# Nanobody mutations against a DUF3253 domain-containing protein

The target was a DUF3253 domain-containing protein from Alphaproteobacteria.

Target sequence: MTDPRAATLSLLAHRAPEATICPSEVARAISPDWRGAMPAVHFAIDGLVRDGLVRLSWKGQRLATRSGPYRIGHPDED

Starting nanobody, numbered sequentially along the chain: QVQLQESGGGLVQAGGSLRLSCAASGNIFSIHSMGWYRQAPGKEREFVAAIIGRVIIIYADSVKGRFTISRDNAKNTVYLQMNSLKPEDTAVYYCASLTRAYWGQGTQVTVSS

Co-folded model of the target and the binder:
């Protein structure tokens, strides 16, 4: 699987509803050069956030903007 | 809060079919993603199928082509159609809301050889 959008959703679904994943897990799933894949992963995840399909957090706190490290989870109800 | 109620489990011979239902009730207006998970005795709970954002469907490789997830929005119900059942499909099947991680109580599926 080389589509970072699809890889993100598949990884989340395969873990558990309450689980989070990090963007490097997505990058490793789509490329042997995972560091080189990170910009594409970040871009795809920004789209998923915009579409309401994932939510970002760090140390259990929801992130309003992507800056620094983050984890990817299923969105909460508003 | 959301309440999830599974139904449709039972005993079936290998090669047979079952349809599981998961009815959602309570504060359901913003539930967009739903999934099915299963747990066999002595094994970890594993992913089966999900509908994400009401349109994106993902299956575990082990069930692809045999199981179909679907949704009836008017009834707030998600279904899992299970065809060509194998003994290794024997498990308690759980429905889950992927929003806020609500879980159903589970329904037993037993596939005899």
């Amino acid at each position: 699987m080389t589509d970072p959008r699809a890889a993100t959703l598949s990884l989340l679904a395969h873990r558990a509803p309450e689980a989070t994943i990090c963007p490097s897990e997505v990058a490793r799933a789509i490329s042997p050069d995972w560091r080189g894949a990170m910009p594409a992963v970040h871009f795809a995840i920004d789209g998923l956030v915009r579409d309401g399909l994932v939510r970002l957090s760090w140390k259990g706190q929801r992130l309003a903007t992507r800056s620094g490290p983050y984890r990817i989870g299923h969105p909460d109800e508003d | 809060q959301v309440q999830l109620q599974e139904s449709g489990g039972g005993l079936v011979q290998a090669g047979g079919s079952l349809r599981l239902s998961c009815a959602a009730s309570g504060n359901i207006f913003s539930i967009h993603s739903m999934g099915w998970y299963r747990q066999a005795p002595g094994k970890e709970r594993e992913f089966v199928a999900a509908i994400i954002g009401r349109v994106i469907i993902i299956y575990a490789d082990s069930v692809k082509g045999r199981f179909t997830i679907s949704r009836d929005n008017a009834k707030n119900t998600v279904y899992l159609q299970m065809n060509s059942l194998k003994p290794e499909d024997t498990a308690v099947y759980y429905c889950a809301s992927l929003t806020r991680a609500y879980w159903g109580q589970g329904t037993q599926v037993t596939v005899s050889s």

All structures and binding outcomes described here were computed, and none was measured.

1. The mutation T99G, in CDR3, increased predicted affinity over the starting design. Thr99 had rested against the target's Asp76 and Glu77, whereas Gly99 formed a backbone-to-backbone hydrogen bond with target Pro17. Glycine's flexibility may have let the loop reach this partner. Elsewhere, the binder's Ala96 gained contact with Pro17, while its Tyr37 lost a hydrogen bond to the backbone of target Ala13. This variant became the best design so far.

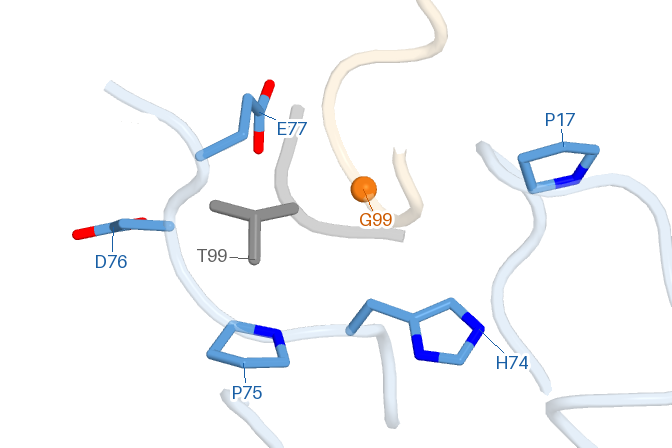
T99G beside target Pro17, Asp76 and Glu77, with the old side chain in gray, the new one in orange and target residues in blue. In every panel, a dashed line is a polar contact in that particular model; the description keeps to bonds found in a majority of the models.

2. With G53F, in CDR2, predicted binding was weaker than for the best design so far. The glycine had made no lasting contact, and the phenylalanine reached the target's Gly52, Leu53 and Pro75. However, the binder's His32 lost its hold on Pro75, suggesting that the ring displaced an existing partner. The glycine was retained.

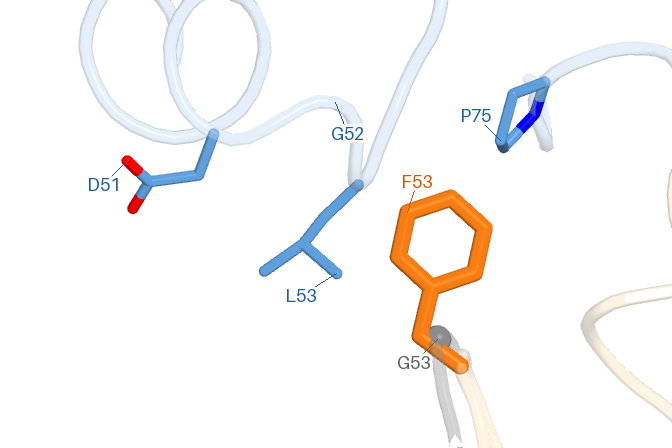
G53F with target Gly52, Leu53 and Pro75.

3. Together, S33N in CDR1 and I58V in CDR2 ranked lower. Asn33 formed a hydrogen bond with target His74 that serine had not, and the shorter Val58 traded target Leu9 for Ser10 while keeping Ala13. Meanwhile, the binder's Ile56 left target Leu53 and its Ala101 left target Glu18. Neither mutation could be blamed individually, and the pair was dropped.

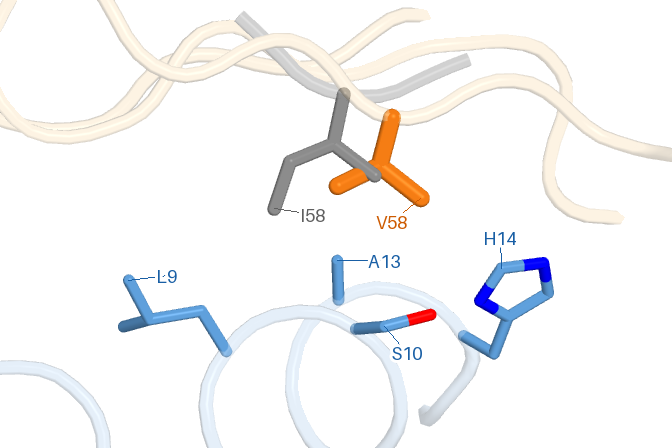
I58V with target Leu9, Ser10, Ala13 and His14.

4. A101K, in CDR3, underperformed in silico and was discarded. Alanine had touched both Pro17 and Glu18 in a target loop, but lysine kept only Glu18. Although the charges were complementary, no salt bridge was seen, and the small methyl group probably suited the proline ring better.

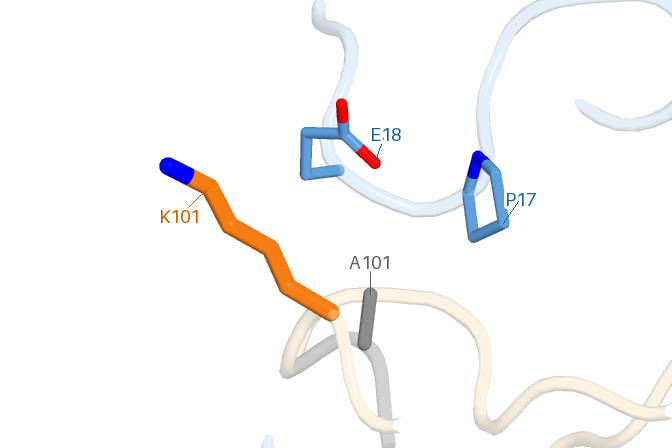
A101K with target Pro17 and Glu18.

5. Predicted affinity decreased sharply when H32M in CDR1 was combined with L98Q and R100N in CDR3. His32 had lain against target Pro75, Leu98 against Pro17 and His74, and Arg100 had only grazed Asp78. The variant could not be placed reliably on the target, so its contacts were unknown. Putting a polar amide between the proline and histidine rings may have been costly, but that change was not isolated. None of the mutations was kept.

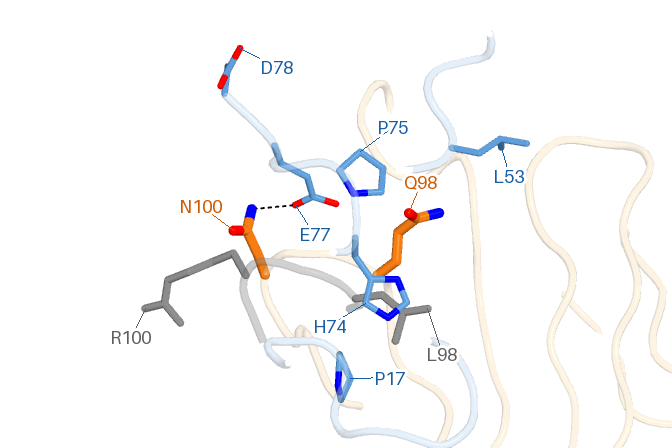
L98Q and R100N with target Pro17, His74, Pro75 and Asp78.

6. G99K ranked far worse than the best design so far. Lysine reached the target's acidic Asp76, but the backbone hydrogen bond to Pro17 disappeared, as did the contact between the binder's Ala96 and that proline. Proximity to an opposite charge apparently offered little compensation, although these contacts did not fully explain so large a decline. Gly99 stayed.

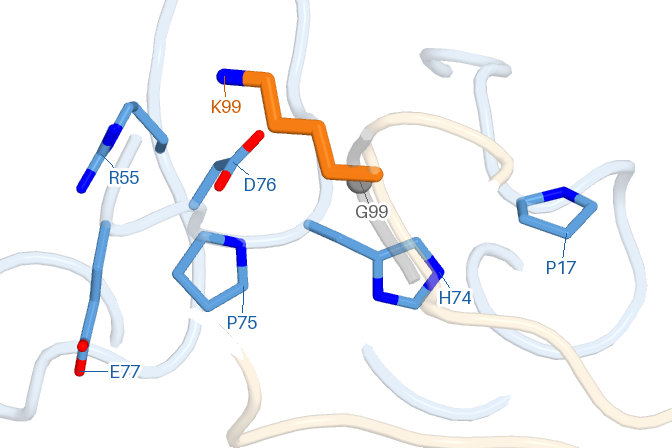
G99K with target Pro17, Asp76 and Glu77.

7. I31L, in CDR1, left predicted binding essentially unchanged. Neither isoleucine nor its isomer leucine engaged the target consistently, so the exchange of similar hydrophobic side chains had little to act on in this design. It was not adopted.

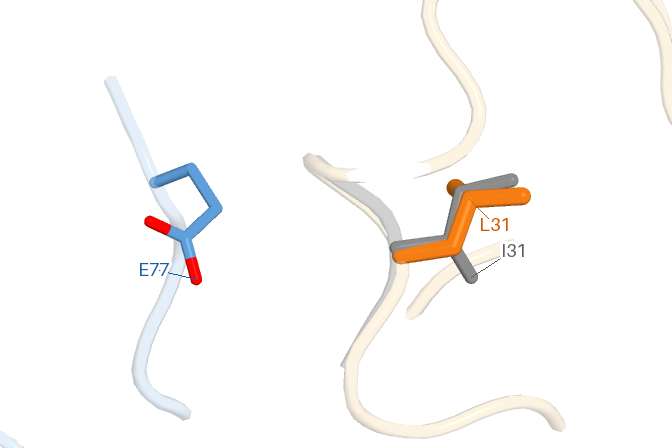
I31L with target Glu77.

8. The pairing of I58P in CDR2 with S97D in CDR3 underperformed badly in silico, and was dropped. Ile58 had covered Leu9 and Ala13 on the target helix, while Ser97 had just brushed target Pro17. No dependable binding mode emerged for the variant. Proline can disrupt a strand by removing a backbone hydrogen bond donor, and aspartate is costly to shield from water, so either could have contributed.

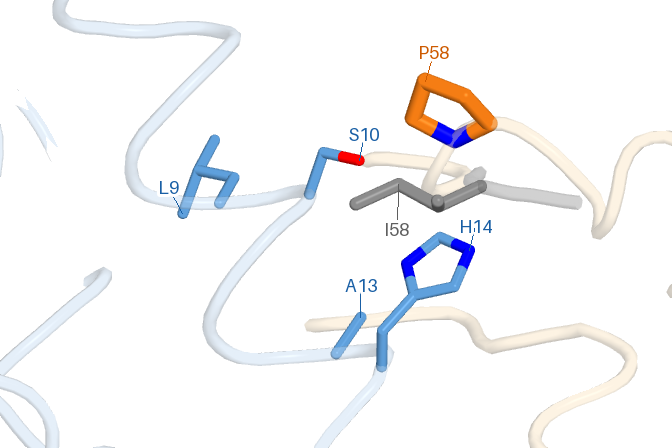
I58P, with the variant laid onto the earlier design's pose, beside target Leu9, Ser10, Ala13 and His14.

9. Combining I56L in CDR2 with S97T and Y102H in CDR3 weakened predicted binding. Position 56 switched from the target's Leu53 to its Leu9. Thr97 remained as marginal to target Pro17 as serine had been, and position 102 stayed off the interface. The exchange of hydrophobic partners was the only evident difference, but it did not establish a cause. The best design so far stood.

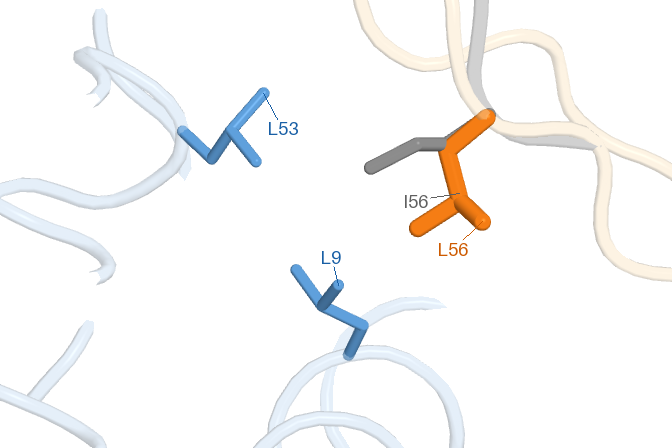
I56L with target Leu9 and Leu53.

10. S30R and H32F, both in CDR1, together ranked about level with the best design so far. Ser30 had touched target Asp78, whereas Arg30 lay against Glu77. Phe32 preserved the histidine's contact with target Pro75 and added Leu53. An arginine near the acidic tail and a nonpolar ring near leucine were chemically reasonable, yet brought no net gain and were not carried forward.

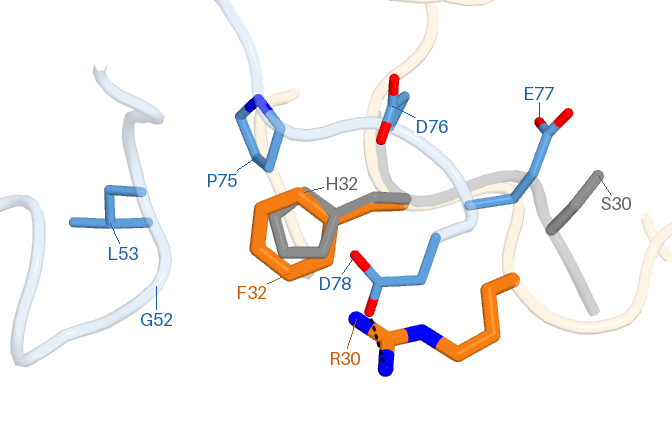
H32F and S30R with target Leu53, Pro75, Glu77 and Asp78.

11. Y59I, in CDR2, made no appreciable difference to predicted affinity. Tyrosine had only skimmed target His14, and isoleucine had no regular partner, though the binder's Tyr37 gained a hydrogen bond to the backbone of target Arg15. The side chain at position 59 seemed peripheral, and tyrosine was left in place.

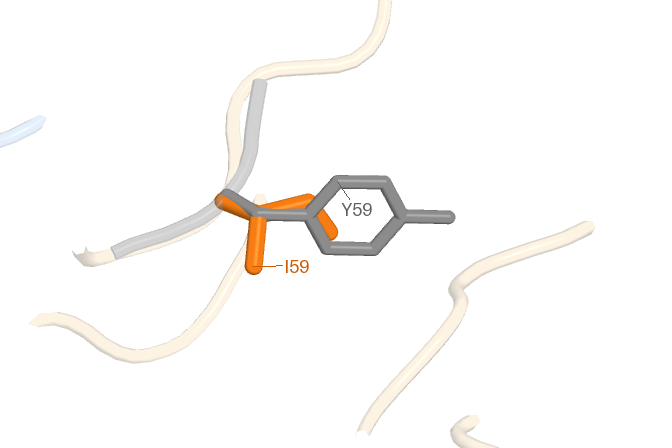
Y59I, with no target residue close enough to be drawn.

12. Predicted binding was much weaker with G53W in CDR2 plus G99Y and R100H in CDR3. Previously, Gly53 had been free of the target, Gly99 had supplied the backbone bond to target Pro17, and Arg100 had hovered near Asp78. The new complex was too uncertain to interpret. Replacing both glycines with large rings may have disturbed the loops, but responsibility could not be assigned. All three mutations were rejected.

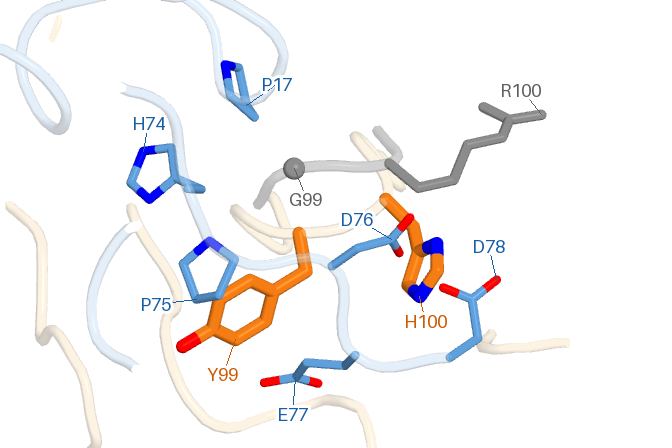
G99Y and R100H with target Pro17 and the stretch from His74 to Asp78.

13. S30F with G99M ranked worse and was set aside. Phe30 gave up the serine's contact with target Asp78 and only brushed Asp76 and Glu77. Met99 lay against target Pro75, and its backbone bonded to that of Asp76 instead of Pro17. The binder's His32 lost Pro75 and its Ile56 lost target Leu53, suggesting a shift toward the acidic tail at the expense of other contacts.

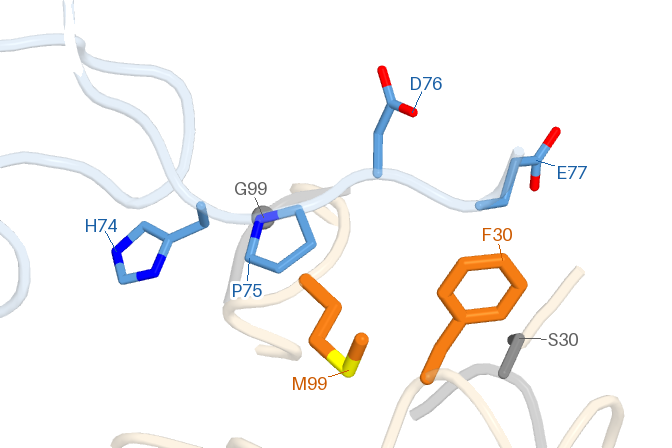
G99M and S30F, with the old binder laid onto the new pose, beside target Pro75, Asp76 and Glu77.

14. I58Y decreased predicted affinity. Tyrosine kept the isoleucine's contacts with target Leu9 and Ala13 and extended to Ser10 and His14, while the backbone of the binder's Tyr59 gained a hydrogen bond to His14. These additions did not explain the decline, though a bulky ring may have fitted the helix less comfortably than a compact aliphatic group. Ile58 remained.

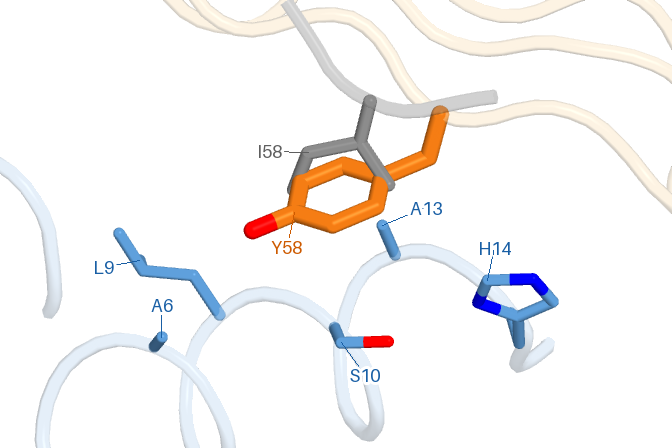
I58Y with target Leu9, Ser10, Ala13 and His14.

15. G99W performed about as well in silico as the best design so far. The backbone bond to target Pro17 was lost, but tryptophan settled against Pro75 and Glu77, while the binder's His32 left Pro75. The broad indole ring may have repaid what was surrendered, so a large side chain was not necessarily harmful here. With no advantage to the change, glycine stayed.

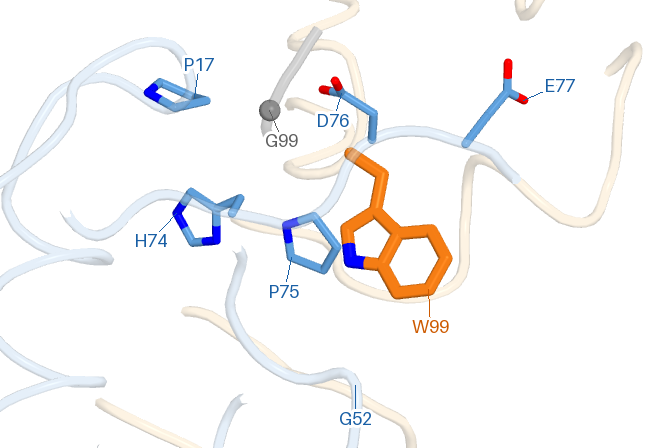
G99W with target Pro17, Pro75 and Glu77.

16. S33N in CDR1, together with I52F and I56T in CDR2, strengthened predicted binding. Ile52 had scarcely reached target Leu53, whereas Phe52 spanned Leu9, Ala13, Leu53 and His74. Unlike serine, Asn33 formed hydrogen bonds to target His74 and the Leu53 backbone. Thr56 loosened the isoleucine's contact with Leu53, and the binder's Tyr37 recovered its bond to the Ala13 backbone. Filling a largely nonpolar patch beside new polar links plausibly helped, but no mutation could take sole credit, and S33N had also been part of the losing pair in round 3. This became the best design so far.

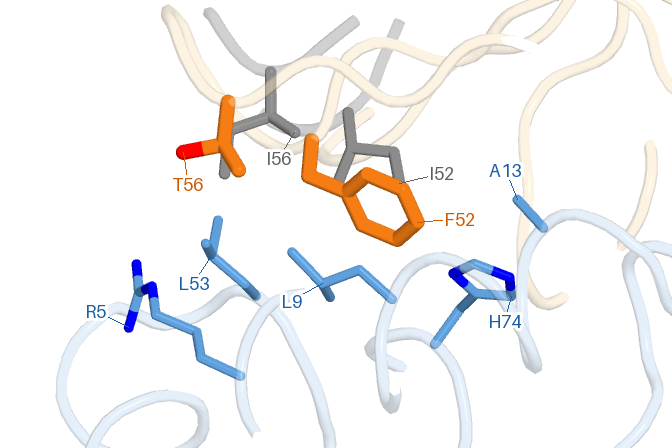
I52F and I56T with target Arg5, Leu9, Ala13, Leu53 and His74.

17. A50R and G53L, both in CDR2, ranked far lower and were discarded. The binder's Ala50 had sat just within reach of target Ala13, and its Gly53 near target Leu53. The variant yielded no trustworthy arrangement on the target. A long, charged arginine may have crowded this nonpolar region, although every tested replacement of Gly53 had also accompanied a decline.

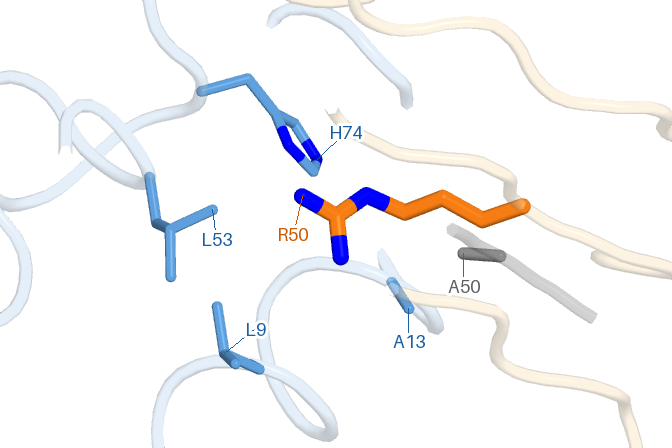
A50R with target Leu9, Ala13, Leu53 and His74.

18. I31L, tried again on the current design, ranked higher. Ile31 had lightly touched target Glu77, while Leu31 had no persistent contact, and the binder's Thr56 closed onto target Leu53. The contacts offered little explanation. Since the same mutation had been neutral in round 7, any benefit was probably indirect and dependent on the surrounding residues. It joined the best design so far.

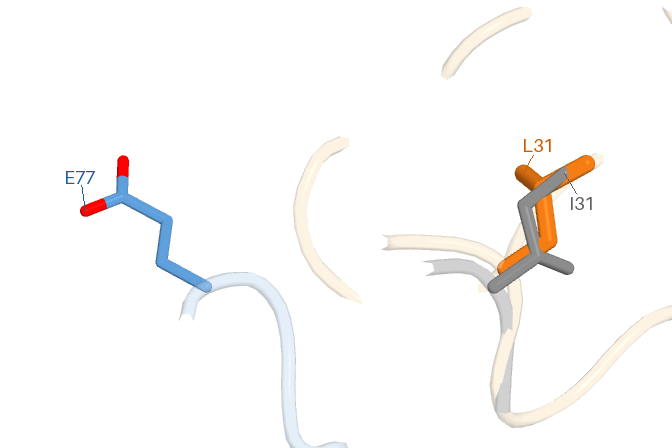
I31L with target Glu77.

19. With I58V in CDR2 and L98Y in CDR3, predicted affinity increased. Tyr98 kept the leucine's contacts with target Pro17 and His74, reached Ala13, and formed a hydrogen bond to the Ala13 backbone. Val58 retained target Leu9 and Ser10 and added Ala13. The binder's Phe52 also gained target Leu12, and its Tyr37 bonded to the Arg15 backbone. Tyrosine's combination of ring and hydroxyl plausibly suited the end of the helix, but its effect was not separated from that of valine. Both mutations were kept.

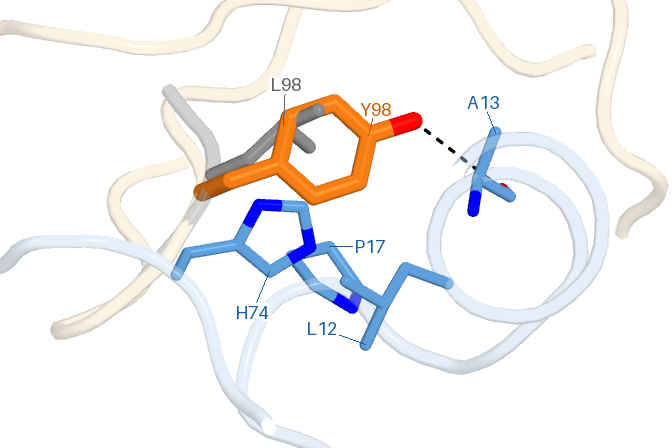
L98Y with target Leu12, Ala13, Pro17 and His74.

The design from round 19 was the best overall, ranking far better than the start and having a confidently predicted interface. It carried I31L, S33N, I52F, I56T, I58V, L98Y and T99G.

Final sequence: QVQLQESGGGLVQAGGSLRLSCAASGNIFSLHNMGWYRQAPGKEREFVAAIFGRVTIVYADSVKGRFTISRDNAKNTVYLQMNSLKPEDTAVYYCASYGRAYWGQGTQVTVSS

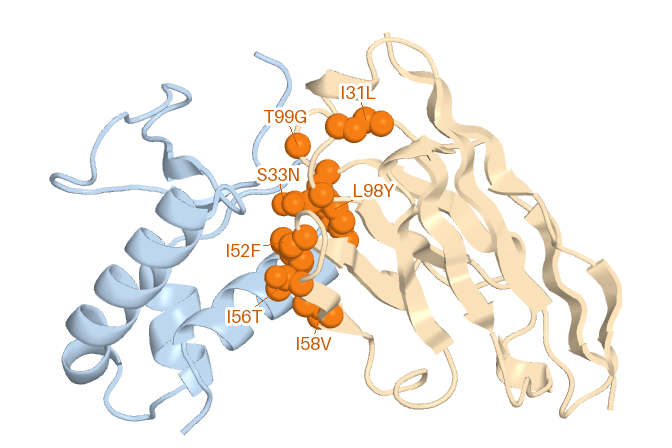
The whole final complex, with the target in pale blue, the binder in pale orange and side chains that differ from the start as orange spheres.

The predictions favored a binder that covered the target helix from Leu9 to His14 and the nearby loop residues Pro17, Leu53 and His74. Aromatic side chains carried the center: the binder's Phe52 bridged the helix to Leu53 and His74, Tyr98 lay among Ala13, Pro17 and His74, and framework Phe47 met Ala13 and His14. Compact residues served alongside them, with Val58 on the helix, Thr56 on Leu53, and Ala101 joining framework Trp103 on Pro17. The binder's His32 rested on target Pro75 and Asp76.

The favored polar contacts went mostly to the target's backbone: from Tyr37 to Ala13 and Arg15, from Tyr98 to Ala13, from Gly99 to Pro17, and from Asn33 to Leu53, with Asn33 also bonding to His74. Several of these residues arrived in groups and were supported only in combination.

The predictions argued against enlarging the binder's Gly53, placing tyrosine at position 58, or introducing lysine at 99 or 101 near the target's acidic residues. Arg50, Pro58, Asp97 and Gln98 warranted caution, though each appeared only alongside other mutations. Overall, the models favored nonpolar coverage of the helix and neighboring loops, secured by uncharged hydrogen bonds, over added positive charge.